# Changing a minibinder against ribosome maturation factor RimM

The target was ribosome maturation factor RimM from Bacteroidota, possibly a single domain of it.

Target sequence: MYLKEECFRLGSVARLHGYKGEVSIFLDVDNPQDYKNLESVFVEIDGKLIPFFLEHLFIRNKGFAVAKFETIDSEKKAQIVLKRGLYLPLEVLPETEGTDFYYFEIEDYLVIDKNFGEVGRVQKVIDLSGNPIIQIISNGKEVLIPKQDEFILDIDRENQIMNICAPSGLIEMYLGTEEEE

Starting minibinder: MLTEAEKFLEDNPEEFLKFLFNNKEARKMYKEFFDEVAANPDMSDEEIVKMQEKFYEDVAEYLEKEAEKQ

Predicted starting complex, target first:
């Protein structure tokens, strides 16, 4: 079962909390308060996402929360989840507006450049340690556009179109120009 | 290969969680699986995944039968 493609990583179980099965969870997200009412989560075990239900979750400071999983009522049972990654369905992510987008959101969007015209479709966003690059496939060829605010003009979520204005010559560099040869 | 029900659950994780939470029989199947895992905390990751795969197959089969009843 491969739910990871339809999920995002919420965080991980950092440590035990007390001796009655509670754990401390690190919420590795921009806004932990969005998740204060969680009732369930997927726990990654041996590469598989397994559903776990929560009895309660209490947000603390610095992205940590104290959580109690159903049926896990001792330190020994809590070992089942200790140090494991936590995942949620993509559907629970907050909606985005304007040119703010999740990297997965724009996959398969049609890219149209103000000057070049139709470029191709987004394959994925490649994250290079804070230097994300938008990978576009055009007739089997790859176009790499840095994700920078000034290059992205508009995101049409209804029609799945990303309107851009890339630096002059950048798109042509990847797609080649038969006129130059 | 995945059945149609298994593929639906795999492609729709939020619906999967809602189904497990709201459907009495699915919740019972989940509880049987999870109670055994929790009762055996020394169980290997591989054993847990094997049990989860069986649980997942059972839920998918149940979903198919429920869809046929209409």
């Amino acid at each position: 079962m491969y739910l990871k493609e339809e999920c995002f990583r919420l965080g991980s179980v950092a440590r035990l909390h007390g001796y009655k099965g509670e754990v401390s969870i690190f919420l590795d997200v921009d806004n932990p308060q969005d998740y204060k009412n969680l009732e369930s989560v997927f726990v990654e075990i041996d590469g598989k996402l397994i559903p776990f239900f929560l009895e309660h979750l209490f947000i603390r400071n610095k992205g940590f929360a104290v959580a109690k999983f159903e049926t896990i009522d001792s330190e020994k049972k809590a070992q089942i989840v200790l140090k494991r990654g936590l995942y949620l369905p993509l559907e629970v992510l907050p909606e985005t507006e304007g040119t703010d987008f999740y990297y997965f959101e724009i996959e398969d969007y049609l890219v149209i450049d103000k000057n070049f015209g139709e470029v191709g479709r987004v394959q994925k966003v490649i994250d290079l340690s804070g230097n994300p690059i938008i990978q576009i496939i055009s007739n089997g060829k790859e176009v790499l556009i840095p994700k920078q605010d000034e290059f992205i003009l508009d995101i049409d979520r209804e029609n799945q179109i990303m309107n851009i204005c890339a630096p002059s010559g950048l798109i042509e560099m990847y797609l080649g120009t038969e006129e130059e040869e | 290969m995945l059945t149609e029900a298994e593929k639906f659950l795999e492609d729709n994780p939020e619906e999967f969680l809602k189904f497990l939470f709201n459907n009495k029989e699915a919740r019972k199947m989940y509880k049987e699986f999870f109670d055994e895992v929790a009762a055996n905390p020394d169980m290997s990751d591989e054993e847990i995944v094997k049990m989860q795969e069986k649980f997942y197959e059972d839920v998918a089969e149940y979903l198919e039968k429920e869809a046929e009843k209409q």

All structures and effects on binding described here were computed rather than measured.

## L17R and D45E

The mutant carrying L17R and D45E came out far behind the starting design in the prediction. In the binder's second helix, Leu17 had rested against the target's Ser40, Phe42 and Pro89. Asp45, in the fourth helix, had touched the target's Ile45 and Asp46 and formed a salt bridge with its Arg84. The mutant could not be placed reliably, so its contacts are unknown. A charged arginine probably suited the largely nonpolar site poorly, though the longer glutamate may also have disturbed the salt bridge.

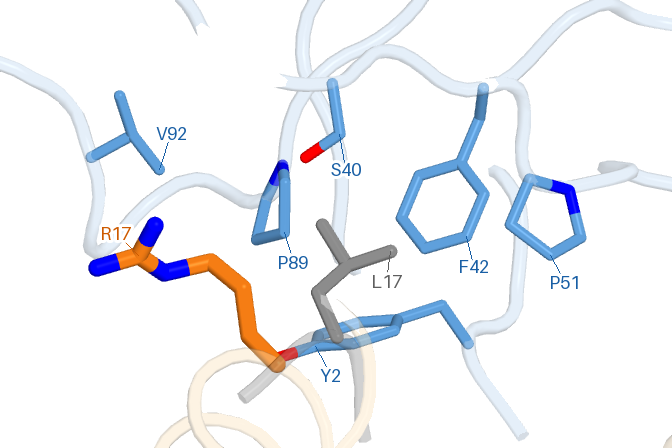
L17R near the target's Ser40, Phe42 and Pro89, with the old side chain in gray, the new one in orange and target residues in blue. These views use one predicted model apiece and draw its polar contacts as dashes; the description keeps to bonds found in a majority of the models.

## D11E, E14Q, L17S and E53A

Computed binding fell sharply with D11E, E14Q, L17S and E53A, and no trustworthy complex emerged. The binder's Asp11 and Glu14 had sat near like charges, the target's Glu6 and Glu91, while its Glu53 had only grazed the target's Lys48. These changes looked mild beside L17S, since serine is too small and polar to cover the target's Phe42 as leucine had. That was the likeliest cause, although it was not tested alone.

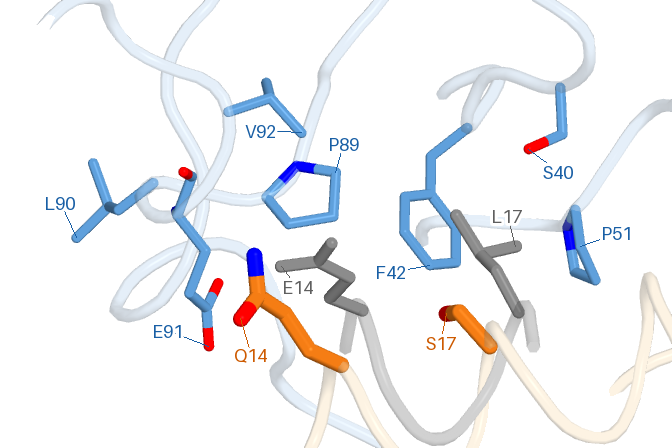
L17S and E14Q, with the mutant laid onto the earlier design's pose, near the target's Ser40, Phe42, Pro89 and Glu91.

## D11R, F21N, V49W and Y56W

With D11R, F21N, V49W and Y56W, the binder was predicted to bind much more weakly. Its Phe21 had lain against the target's Phe53, and its Val49 against the target's Ile45 and Lys48. Binder Asp11 had been near target Glu6, and binder Tyr56 had made no lasting contact. A bulky tryptophan may not have fitted in the valine's place, but the modelled complex was too uncertain to single out any change.

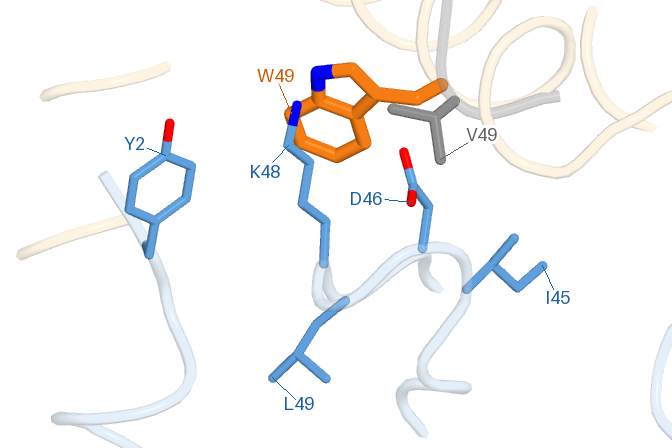
V49W beside the target's Ile45, Asp46, Lys48 and Leu49.

## E10Q and F16L

E10Q and F16L together put the mutant far behind in the prediction. In the binder's first helix, Gln10 settled against the target's Leu3, which the glutamate had only brushed. Binder Phe16 had spanned the target's Phe42 and Pro51, whereas the smaller leucine reached only Phe42. The binder's Gln52 also gained a hydrogen bond to the backbone of target Leu49. These modest shifts did not explain so large a drop.

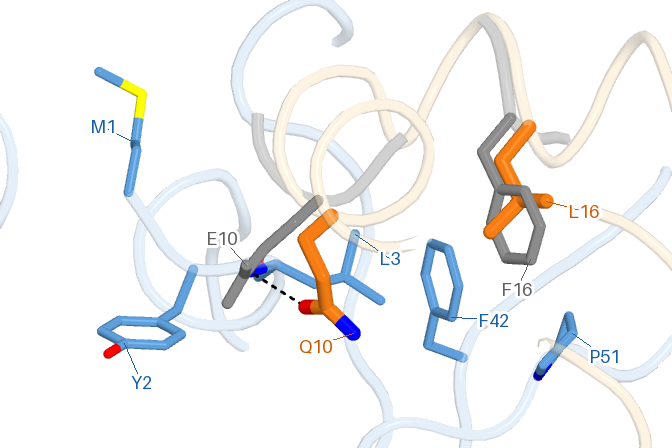
E10Q and F16L with the target's Leu3, Phe42 and Pro51.

## L9F, F33P, E53K and F55Y

Combining L9F, F33P, E53K and F55Y sent computed binding steeply down and left the binder without a dependable position. Of the binder residues replaced, only Phe33 had made a firm contact, with the target's Ile50. Proline would have removed that aromatic surface and may have kinked the third helix. E53K also put a positive charge near the target's Lys48, and changes at the binder's Leu9 and Phe55 could have affected its own fold.

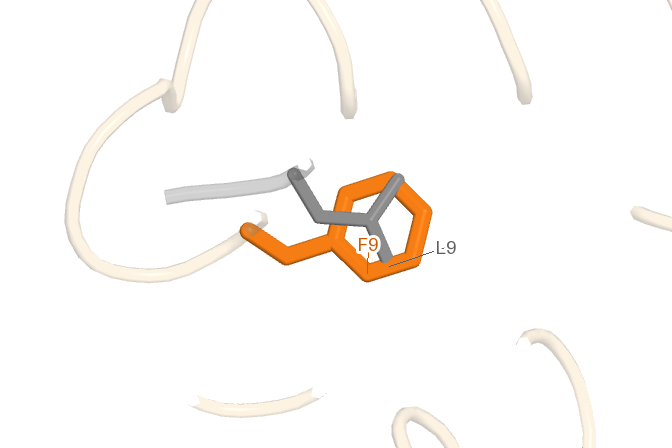
L9F, with no target residue close enough to be drawn.

## E32D and E53D

The E32D and E53D mutant came out about level in the prediction. Binder position 32 stayed clear of the target, while Asp53 formed a salt bridge with the target's Lys48, which the glutamate had hardly reached. Exposed ion pairs compete with water, which may be why this one brought no clear benefit. The starting sequence remained the best design so far.

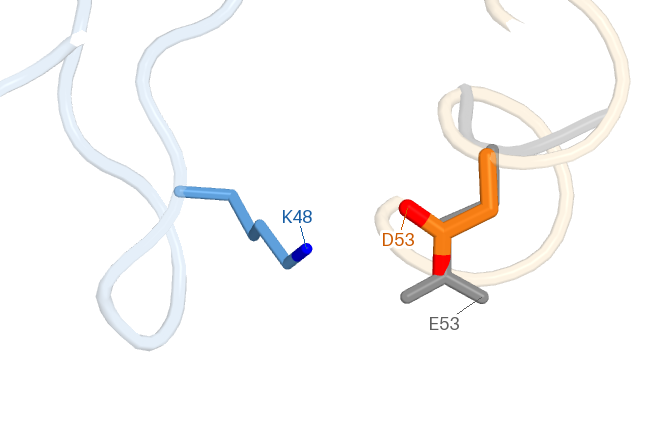
E53D beside the target's Lys48.

## E14D, L17H, Y30I and F33M

Much weaker binding was predicted for E14D, L17H, Y30I and F33M, with no credible placement on the target. The binder's Tyr30 had lain against the target's Pro51 and Phe53 and donated a hydrogen bond to the Pro51 backbone, which an isoleucine side chain cannot do. Binder Leu17 became more polar, Phe33 lost the ring that had met target Ile50, and position 14 kept its negative charge. Several of these changes could have contributed.

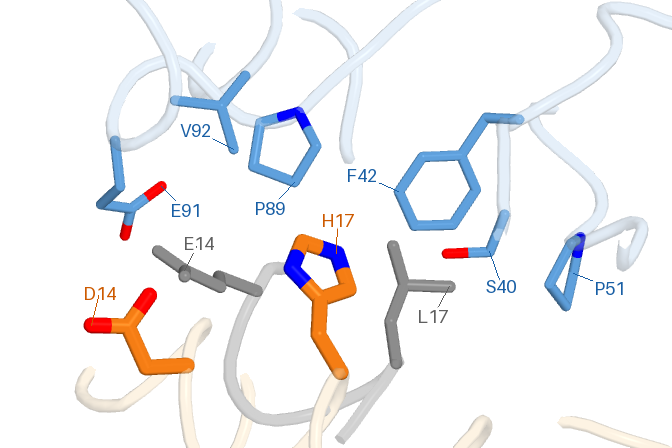
L17H and E14D, with the mutant laid onto the earlier design's pose, near the target's Ser40, Phe42, Pro89 and Glu91.

## F34M, E46K, Q52F and Y56W

The mutant with F34M, E46K, Q52F and Y56W came out ahead in the prediction. In the fourth helix, the binder's Lys46 formed a salt bridge with the target's Asp46, replacing a glutamate at the edge of that same acid. The binder's new Phe52 covered the target's Pro51 as well as Ile50, which the glutamine had already touched, and binder Trp56 reached target Met1. In the third helix, Met34 kept the old phenylalanine's contacts with the target's Phe52 and Thr71 but lost Ile72.

Better charge pairing and broader nonpolar coverage plausibly explained the gain, although no one change could be credited. All four were carried forward in what became the best design so far.

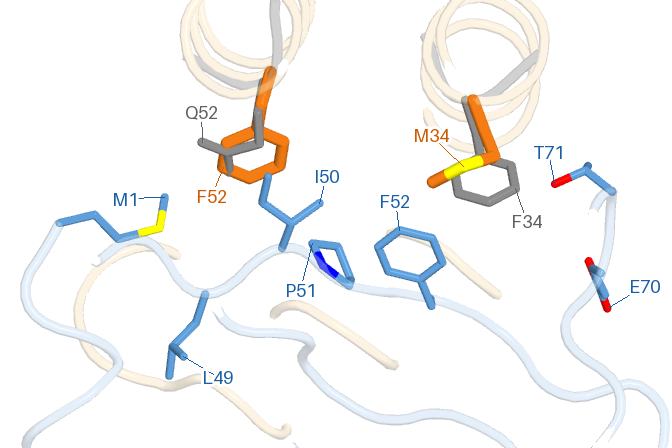
F34M and Q52F among the target's Ile50, Pro51, Phe52 and Thr71.

## E14G and F21K

Adding E14G and F21K gave a mutant predicted to bind more tightly than the best design so far. The binder's Glu14 had leaned on the target's Pro89 and Glu91, bringing negative charges together. Glycine gave up most of that contact but removed the repulsion. Binder Lys21 exchanged the phenylalanine's contact with target Phe53 for a salt bridge with target Glu39. Both changes made the second helix less negative opposite acidic residues, which may have outweighed the lost packing. Both were kept, making this the best design so far.

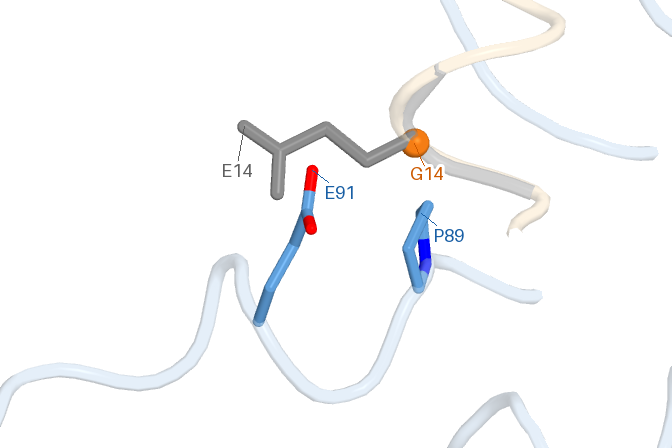
E14G beside the target's Pro89 and Glu91.

## L17Q, R27G, F33E and I48V

L17Q, R27G, F33E and I48V lowered computed binding by a wide margin. The binder's Gln17 stayed against the target's Phe42 and Pro89 and even hydrogen-bonded to its Ser40, and binder Val48 still touched target Ile45. However, R27G removed the salt bridge to the target's Glu70, and F33E lost the contact with its Ile50.

Other binder residues shifted too: Pro13 and Phe16 moved toward the target's Tyr2, leaving its Leu3 and Phe42 respectively, and Pro41 left target Ile80. The new hydrogen bond apparently could not make up for these losses.

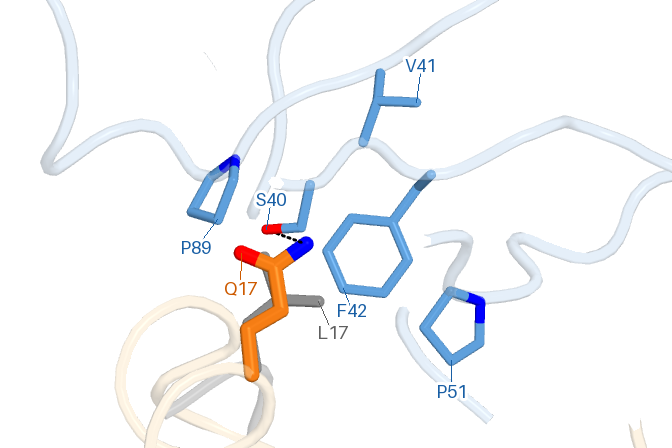
L17Q among the target's Ser40, Phe42 and Pro89.

## E47D and I48R

Computed binding was essentially unchanged by E47D and I48R, and neither was kept. Binder position 47 had no lasting contact either way. The binder's Arg48 touched the target's Ile45, as the isoleucine had, and extended to its Ile80, but brought a positive charge near its Arg84. Extra packing and repulsion may have cancelled. Elsewhere, binder Trp56 registered contact with target Met1, and binder Asp45 slipped off target Asp46.

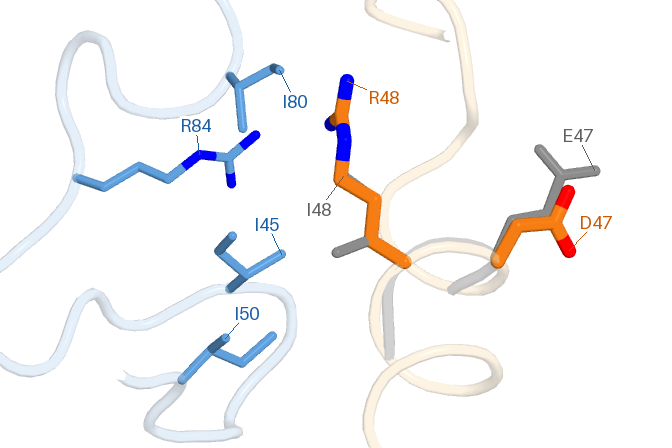
I48R and E47D near the target's Ile45, Ile80 and Arg84.

## A38S and I48R

Pairing A38S with I48R left the mutant neither ahead nor behind in the prediction. In the third helix, the binder's Ser38 hydrogen-bonded to the target's Thr71, which alanine had only skimmed. Binder Arg48 again reached target Ile80 while approaching target Arg84. The binder's Arg27 lost its salt bridge to target Glu70, and its Asp45 lost touch with target Asp46, perhaps offsetting the gains. The best design so far stood.

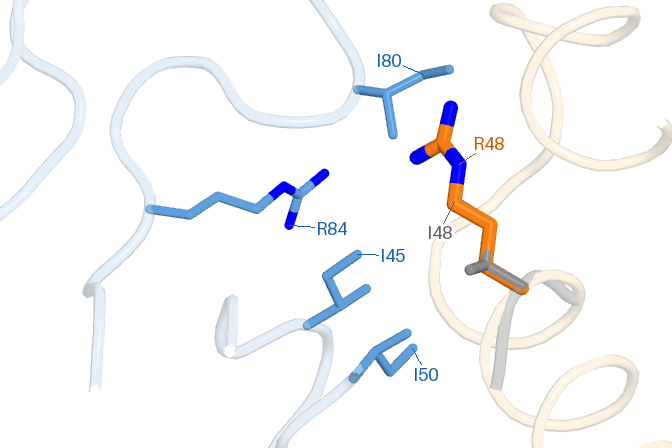
I48R with the target's Ile45, Ile50, Ile80 and Arg84.

## F16L and K69A

The F16L and K69A mutant was predicted to bind about as tightly as the best design so far, and was not carried forward. Binder position 69 stayed away from the target, and Leu16 again held the target's Phe42 but not its Pro51. The earlier drop with E10Q therefore could not simply be blamed on leucine. The binder's Phe52, which now also covered target Pro51, may have made the loss tolerable, or E10Q may have caused that drop.

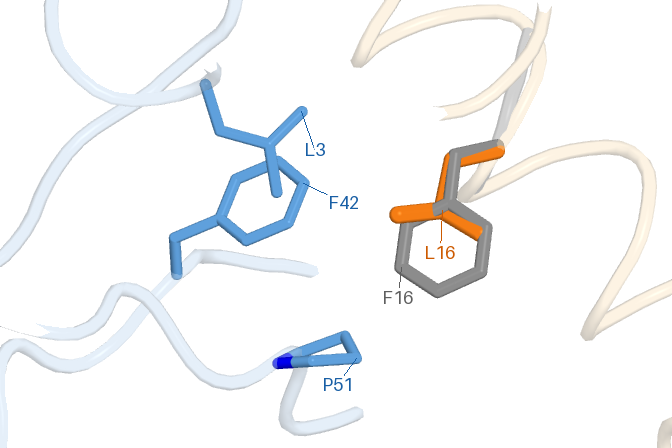
F16L near the target's Leu3, Phe42 and Pro51.

## E15Q and I48R

With E15Q and I48R, computed binding held roughly steady, and the best design so far was retained. The binder's Gln15 removed a like-charge pairing with the target's Glu91, while its Arg48 once more combined contact with target Ile80 and proximity to target Arg84. Binder Lys21 and Trp56 picked up the target's Phe53 and Leu3 respectively, and binder Asp45 left target Asp46. Relieving repulsion near Glu91 was evidently not enough in this combination.

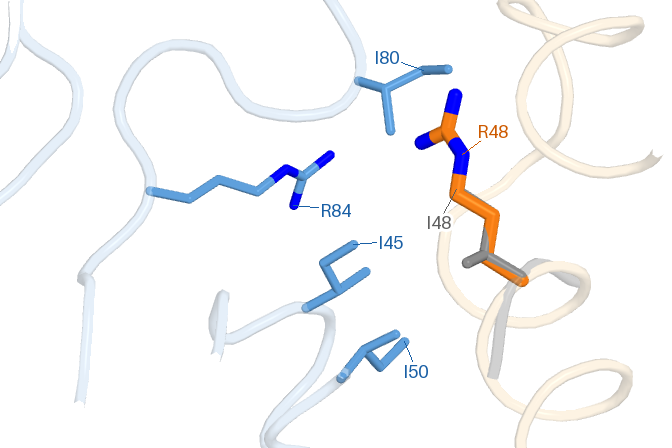
I48R amid the target's Ile45, Ile80 and Arg84.

## E10A, P13V, L20F and D42Q

The mutant bearing E10A, P13V, L20F and D42Q fell far behind in the prediction. The binder's Pro13 had nestled among the target's Leu3, Glu6, Cys7, Phe42 and Pro89, and valine retained only Pro89. Binder Phe20 kept target Phe53 but lost Pro51, and binder Gln42 gave up the aspartate's salt bridge to target Lys76. Binder position 10 remained peripheral. The binder's Ala38 gained contact with target Lys77, while its Pro41 left target Ile80. The loss of proline's close fit probably mattered, but its share could not be separated from the rest.

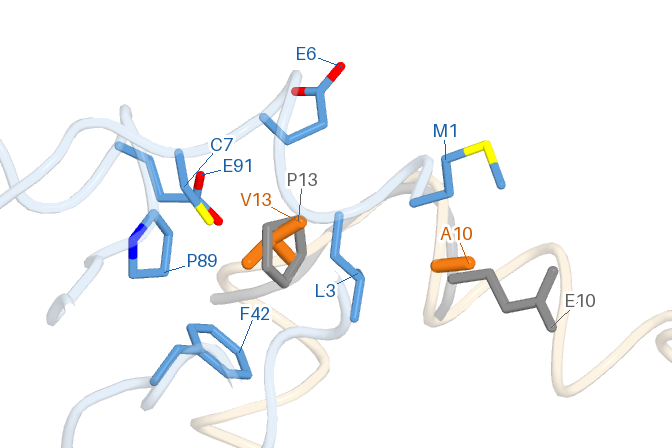
P13V and E10A near the target's Leu3, Glu6, Cys7, Phe42 and Pro89.

## The resulting design

The best design overall carried E14G, F21K, F34M, E46K, Q52F and Y56W. It came out far ahead of the start in the prediction, with a confidently modelled interface.

Final sequence: MLTEAEKFLEDNPGEFLKFLKNNKEARKMYKEFMDEVAANPDMSDKEIVKMFEKFWEDVAEYLEKEAEKQ

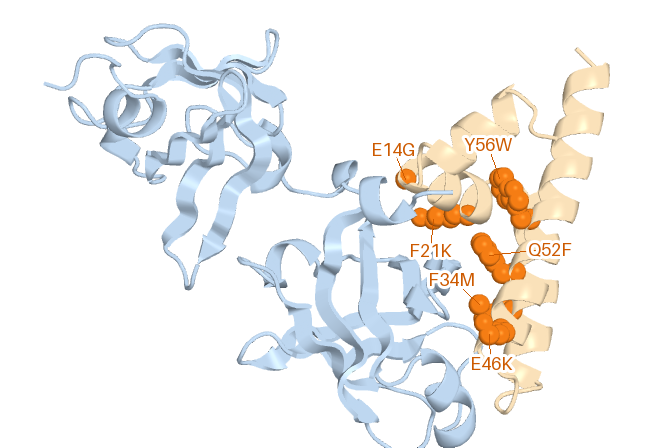
The whole final complex, with the target in pale blue, the binder in pale orange and side chains that differ from the start as orange spheres.

## What RimM wants from a binder

The predictions favored nonpolar coverage of the target's exposed strands. Around its Phe42 and Pro89, the binder used a compact Pro13, an aliphatic Leu17 and a hydrophobic residue at 16, where leucine was tolerated in the improved design. The target's Ile50 through Phe53 were covered by the binder's Leu20, Phe33, Met34 and Phe52, with binder Tyr30 adding a hydrogen bond to the target backbone. Binder Val37 and Pro41 met target Ile80, and binder Ile48 and Val49 met target Ile45.

Around this core, the predictions favored complementary charges. The binder's Lys21, Arg27 and Lys46 paired with the target's Glu39, Glu70 and Asp46, and the binder's Asp42 and Asp45 with the target's Lys76 and Arg84. Dropping the acid at binder position 14 also accompanied a computed gain, whereas extra polar contacts from positions 38 and 53 did not.

The changes to avoid appear to be polar or charged residues at binder position 17 and loss of the ring at 33, with caution also warranted at Pro13 and Tyr30. Every mutant altering these positions was predicted to bind far more weakly, though each carried other changes too.